The target is a general stress protein FMN-binding split barrel domain-containing protein from Agaricomycetes.

Target sequence: MSSTTNKSLDPYTEKAENNTHSPQEKIEGLHEIIKAAGSGMLVTRAADGHLHSRAMAPAGPHGASQVNLIFIANNSSHKFEEIQHDSHVNVSFYDVKTTNWASYAGTARITQDKDLIKKHWSSIISGYFGDLGDGIHKGNEHDPRVSIIEVIPEEIRYWVATSGAVGRTLQVAVGAATGKGAAPGELRTITKEEIQLTQGLLSKA

Starting nanobody, numbered sequentially along the chain: QVQLVESGGGLVQAGGSLRLSCAASGFTIGSGSPYWYRQAPGKEREWVAAIYRALGRIEYADSVKGRFTISRDNAKNTVYLQMNSLKPEDTAVYYCYVETEGKYWGQGTQVTVSA

Structure prediction before any mutation:
């Protein structure tokens, strides 16, 4: 879709591109997509160069301006080794009901910061760890297996449909019939600079 | 086919030392978190030590802290438990356990510490 040297969009994407929203408005729209999708696909790169992907339910963002994704996972998982080898990751979200989607391009870091775990912990997470039956590894927030994968975005792109699936089909059909391309949604970009601004590097909010 | 094989158990006098080994086949030991467990006769299985893979953090049960050392050698695909200053209450079958996406147990090796 994008290039580091020249951004050239196909005609359908160019028609849908909309950059009039404030960074905070774009973050709010992003949060709605993440919540509605419920799970994202985390893509990591293995040492042999292959990309591996798995579904993960984010435990964050929580804050109104937060863009970093928080995943809580068992640190024995293979994905941690891949992230330590190459921290570049992608996370994508797709909401089948609305056809909205989001794509995070960024880097991942691994932490066991107790305050971050506590902030993002929920009882549903305990159900996926399991209890090893030893009084220590109970699958609670204090279990030493609990680790955070924090995805720090460099760029986020997402699509917001203008209407439901039936309405989008009609809009596309009208566009085809009139010869004027349809805009069945908006493509929004949260740029690196906008991320830096909203995360307090310049604004000190 | 995944397999964990413990070795190095035996009979030792109190105050002595033993080194247990756990050789992995069918997967790479560095792809998971290795643990040692033990089970004394008539007692429930007890956690002893672990290496948590993501950050390499090592933890021990209070009963063995300062006396036992867990380590691994990824080149040999093996996990170790160095047991020093052994006591009769350390007598047990010692099990290697490795957690990846799966959960794999060894068959166990007997350690007997005589008074």

Every structure and binding effect described here is a computer prediction, not a measurement.

What happens when the nanobody takes A54S in CDR2 and E99S in CDR3?

Predicted affinity decreases, and no reliable binding pose emerges. Originally, A54 rests against target N75 and F80, while E99 hydrogen-bonds to target N74 and forms a salt bridge with R145. Serine cannot supply that charge, though either substitution could be responsible. The starting design remains the parent sequence, the best so far.

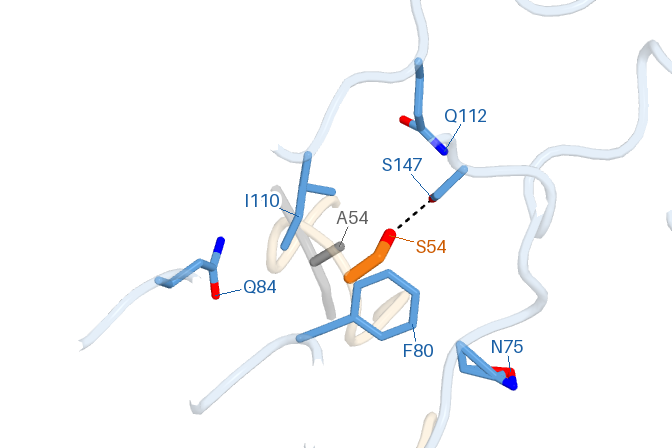
A54S near target N75, F80 and Q84, with the old side chain gray, the new one orange and target residues blue. The close-ups each come from a single predicted structure, whose polar contacts are dashed; the description keeps to bonds found in a majority of the models.

How does S31A in CDR1 fare?

Predicted affinity is essentially unchanged. S31 only grazes target S76, H78 and E81, and alanine just brushes S76, so the hydroxyl appears to contribute little. The substitution is not kept.

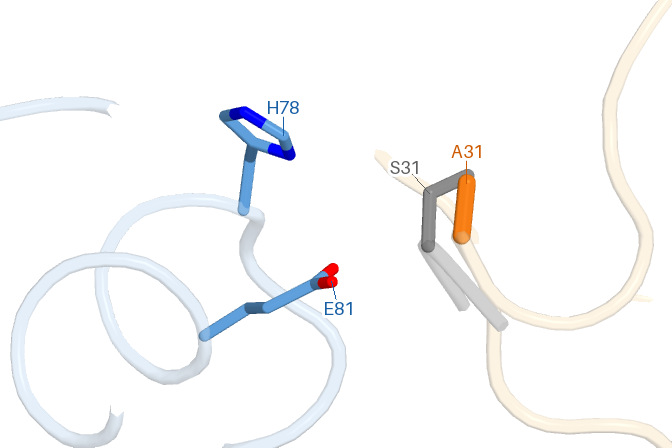
S31A beside target H78 and E81.

What about S33F in CDR1 with L55I in CDR2?

Predicted affinity decreases sharply, leaving no trustworthy pose. S33 lies against target S76, and L55 against target I110 and Q112. Phenylalanine may crowd the S76 loop, or isoleucine's branching may fit poorly; the pair cannot separate these possibilities.

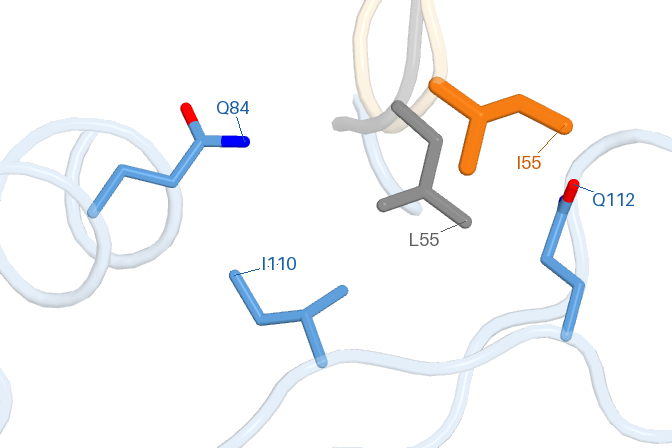
L55I with target Q84, I110 and Q112.

What follows from R53E in CDR2 and E99H in CDR3?

There is a large decrease in predicted affinity, and the placement becomes uncertain. R53 hydrogen-bonds to the target backbone from S76 to H78 and forms a salt bridge with E81, which glutamate would likely repel. Histidine also removes the negative charge facing target R145.

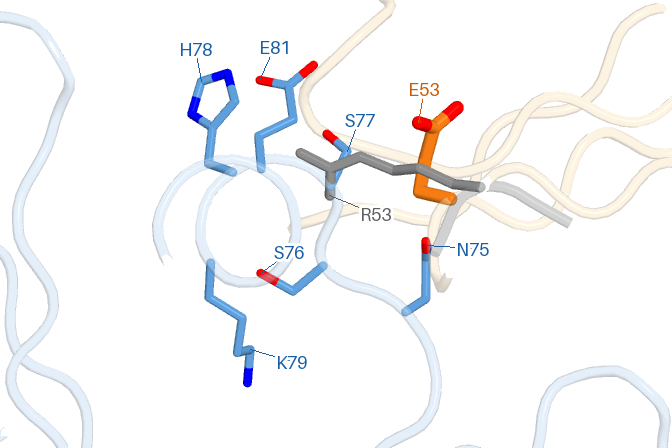
R53E among target S76, S77, H78 and E81.

And S33N on its own?

Predicted affinity increases. Asparagine keeps serine's contact with target S76 and adds a hydrogen bond to target N75, probably because its amide reaches farther. That seems to outweigh losses elsewhere: binder R53 against target H78, binder Y97 against target L132, and the backbone bond from binder A54 to N75. This design becomes the parent sequence.

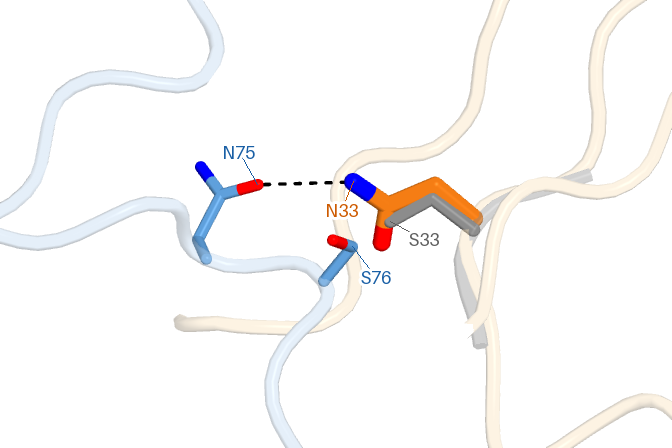
S33N next to target N75 and S76.

Where do Y52Q and R57G, both in CDR2, lead?

They lead to a steep decrease in predicted affinity. Y52 hydrogen-bonds to target H137 and lies against H137, P144 and R145; glutamine keeps only P144 and bonds to N75 instead. Glycine gives up R57's hydrogen bond to target Q112 and its packing on Q112 and P144. Stripping this loop surface of its partners probably explains the drop.

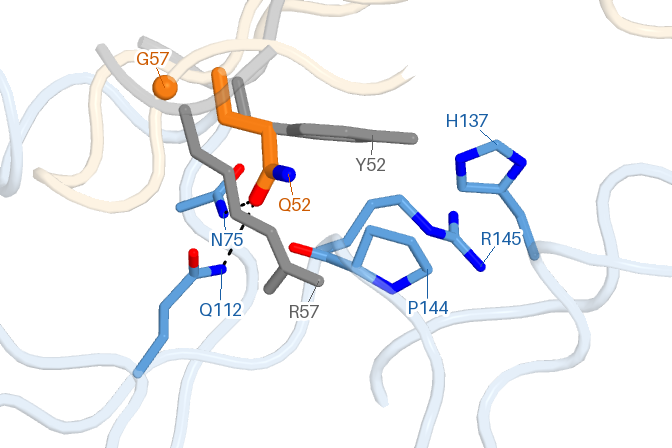
Y52Q and R57G with target N75, Q112, H137, P144 and R145.

What if Y52T is paired with R53Y?

Predicted affinity decreases greatly, with no dependable pose. Threonine is probably too short to span target H137, P144 and R145 as Y52 does. The new tyrosine lacks the charge for R53's salt bridge with target E81 and may also lose its bond to the S77 backbone.

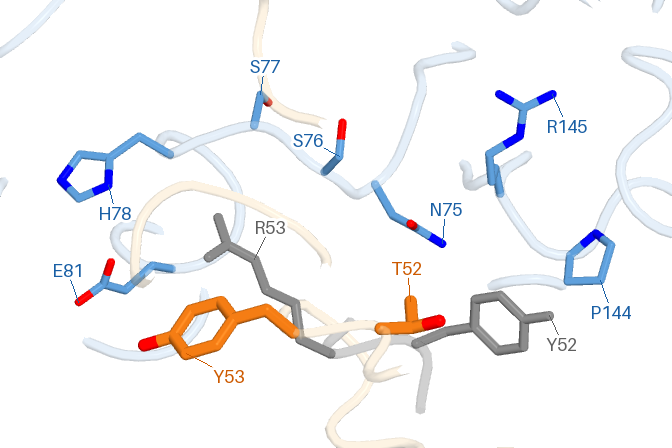
R53Y and Y52T with target S77, E81, P144 and R145.

How does CDR1 respond to S31M and N33S?

Predicted affinity decreases. Methionine settles against target H78, which S31 only skimmed, and binder R53 and Y97 regain some packing. However, serine at 33 keeps only the contact with target S76, and the lost hydrogen bond to N75 is the likely cost.

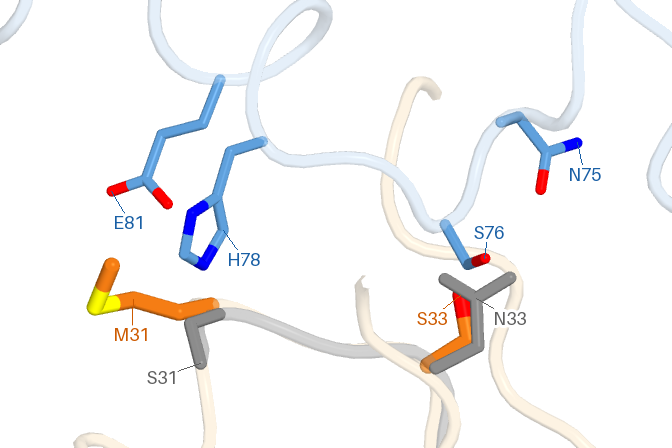
S31M and N33S near target N75, S76, H78 and E81.

What comes of N33Y together with A54I?

The design shows a large decrease in predicted affinity and cannot be placed with confidence. N33 bonds to target N75, and A54 sits against N75 and F80. Both replacements are bulkier and may crowd this area.

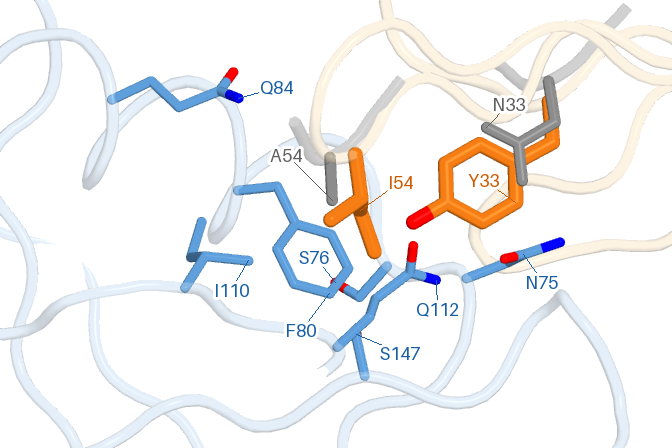
A54I and N33Y around target N75, S76, F80 and Q84.

What do A54L and R57Y do in CDR2?

Predicted affinity decreases steeply. Leucine keeps alanine's contacts with target N75 and F80 and also reaches Q84 and I110, but neighboring binder L55 loses I110. Tyrosine merely brushes target Q112, without R57's hydrogen bond or its contact with P144. The added packing seems not to compensate.

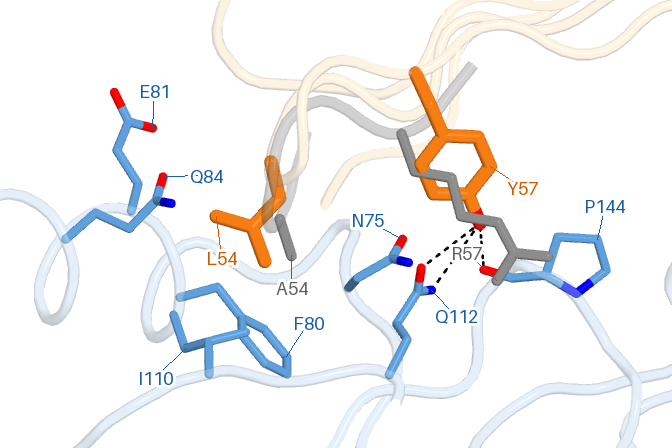
A54L and R57Y with target F80, Q84, I110, Q112 and P144.

What is the effect of I29S in CDR1 and T100S in CDR3?

Predicted affinity increases. I29 has no lasting target contact, whereas serine lightly touches target H78. Position 100 grazes target S76 before and after. These faint contacts do not explain the gain, and both substitutions enter the parent sequence.

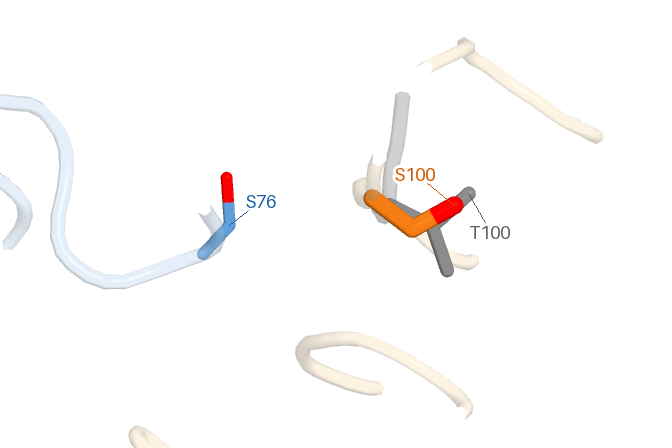
T100S beside target S76.

How does L55R fare alone?

Predicted affinity holds about level. Leucine's packing on target N75, I110 and Q112 gives way to a backbone hydrogen bond with Q84. Meanwhile, binder S29 settles against target H78, and binder R53 against target S76 and S77. Gains and losses may cancel, and the parent sequence keeps leucine.

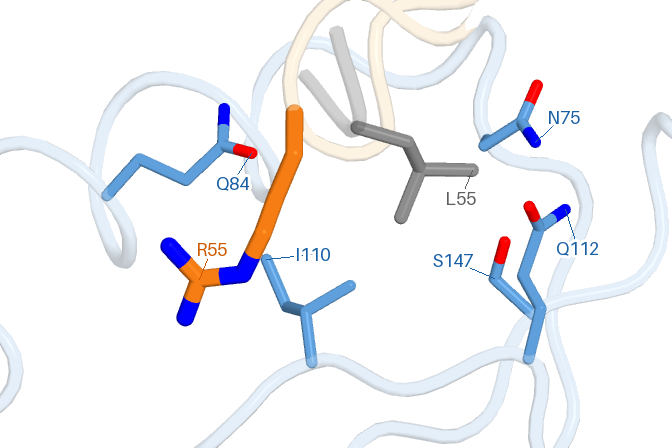
L55R near target N75, Q84, I110 and Q112.

What happens with S31L in CDR1 and E59D in CDR2?

The result is an increase in predicted affinity. Leucine loses serine's faint touch on target E81 and has no stable partner, while aspartate just reaches target P144, which E59 did not. Binder R53 gains packing on target S77, H78 and F80, so the benefit may be indirect. Both substitutions join the parent sequence.

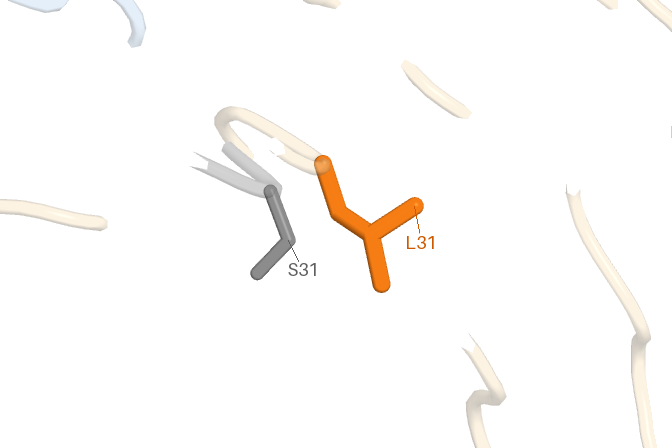
S31L, with no target residue close enough to be drawn.

What about N33S combined with L55A?

Predicted affinity decreases. Serine again lacks the hydrogen bond to target N75, and alanine loses L55's packing on target I110 and T111 and its backbone bond to Q84. Binder A54 gains backbone bonds to N75 and Q84, but binder R53 loses target F80 and Q84, and binder Y52 loses target N75. Either substitution may contribute.

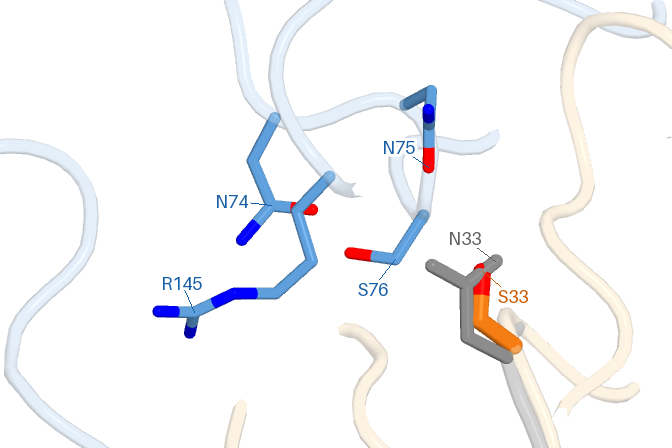
N33S with target N74, N75, S76 and R145.

What do Y52K and R57N bring?

They bring a large decrease in predicted affinity, with no convincing pose. Lysine removes the ring that lies against target N75, H137, P144 and R145, and could be repelled by R145. Asparagine may be too short for R57's bond to target Q112.

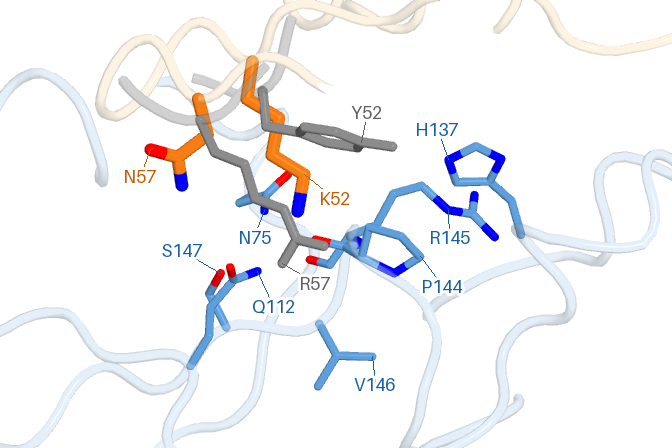
Y52K and R57N laid onto the earlier design's pose, with target Q112, H137, P144 and R145.

The best design overall carries I29S, S31L, S33N, E59D and T100S. Its predicted affinity is far above that of the start, and its interface is modelled with confidence.

Final sequence: QVQLVESGGGLVQAGGSLRLSCAASGFTSGLGNPYWYRQAPGKEREWVAAIYRALGRIDYADSVKGRFTISRDNAKNTVYLQMNSLKPEDTAVYYCYVESEGKYWGQGTQVTVSA

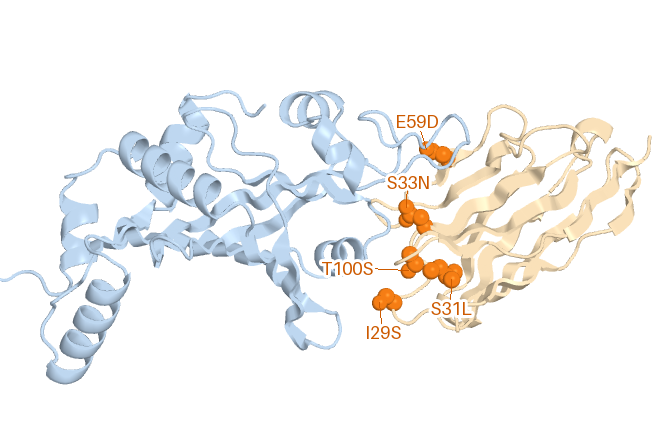
The final complex, with the target pale blue, the binder pale orange and side chains that differ from the start as orange spheres.

So what does this target want from a binder?

The predictions favor polar partners along the target's N74 to S77 stretch. Asparagine at binder position 33 bonds to N75 and is the only gain traced to a single substitution. They also favor matched charges, with binder R53 facing target E81 and binder E99 facing target R145. In CDR2, they favor tyrosine at 52 against target H137 and P144, a small alanine at 54 against target F80, and a long hydrogen-bond donor, arginine, at 57 for target Q112. Binder Y35, Y37, W47 and Y97, never varied, cover the target loop from L132 to H137 with aromatic side chains.

Binder position 31 appears more forgiving, and 55 accepts leucine or arginine. The predictions argue against aromatic rings at 33, larger side chains at 54, and replacing Y52, R53, R57 or E99, although each of these warnings comes from paired substitutions.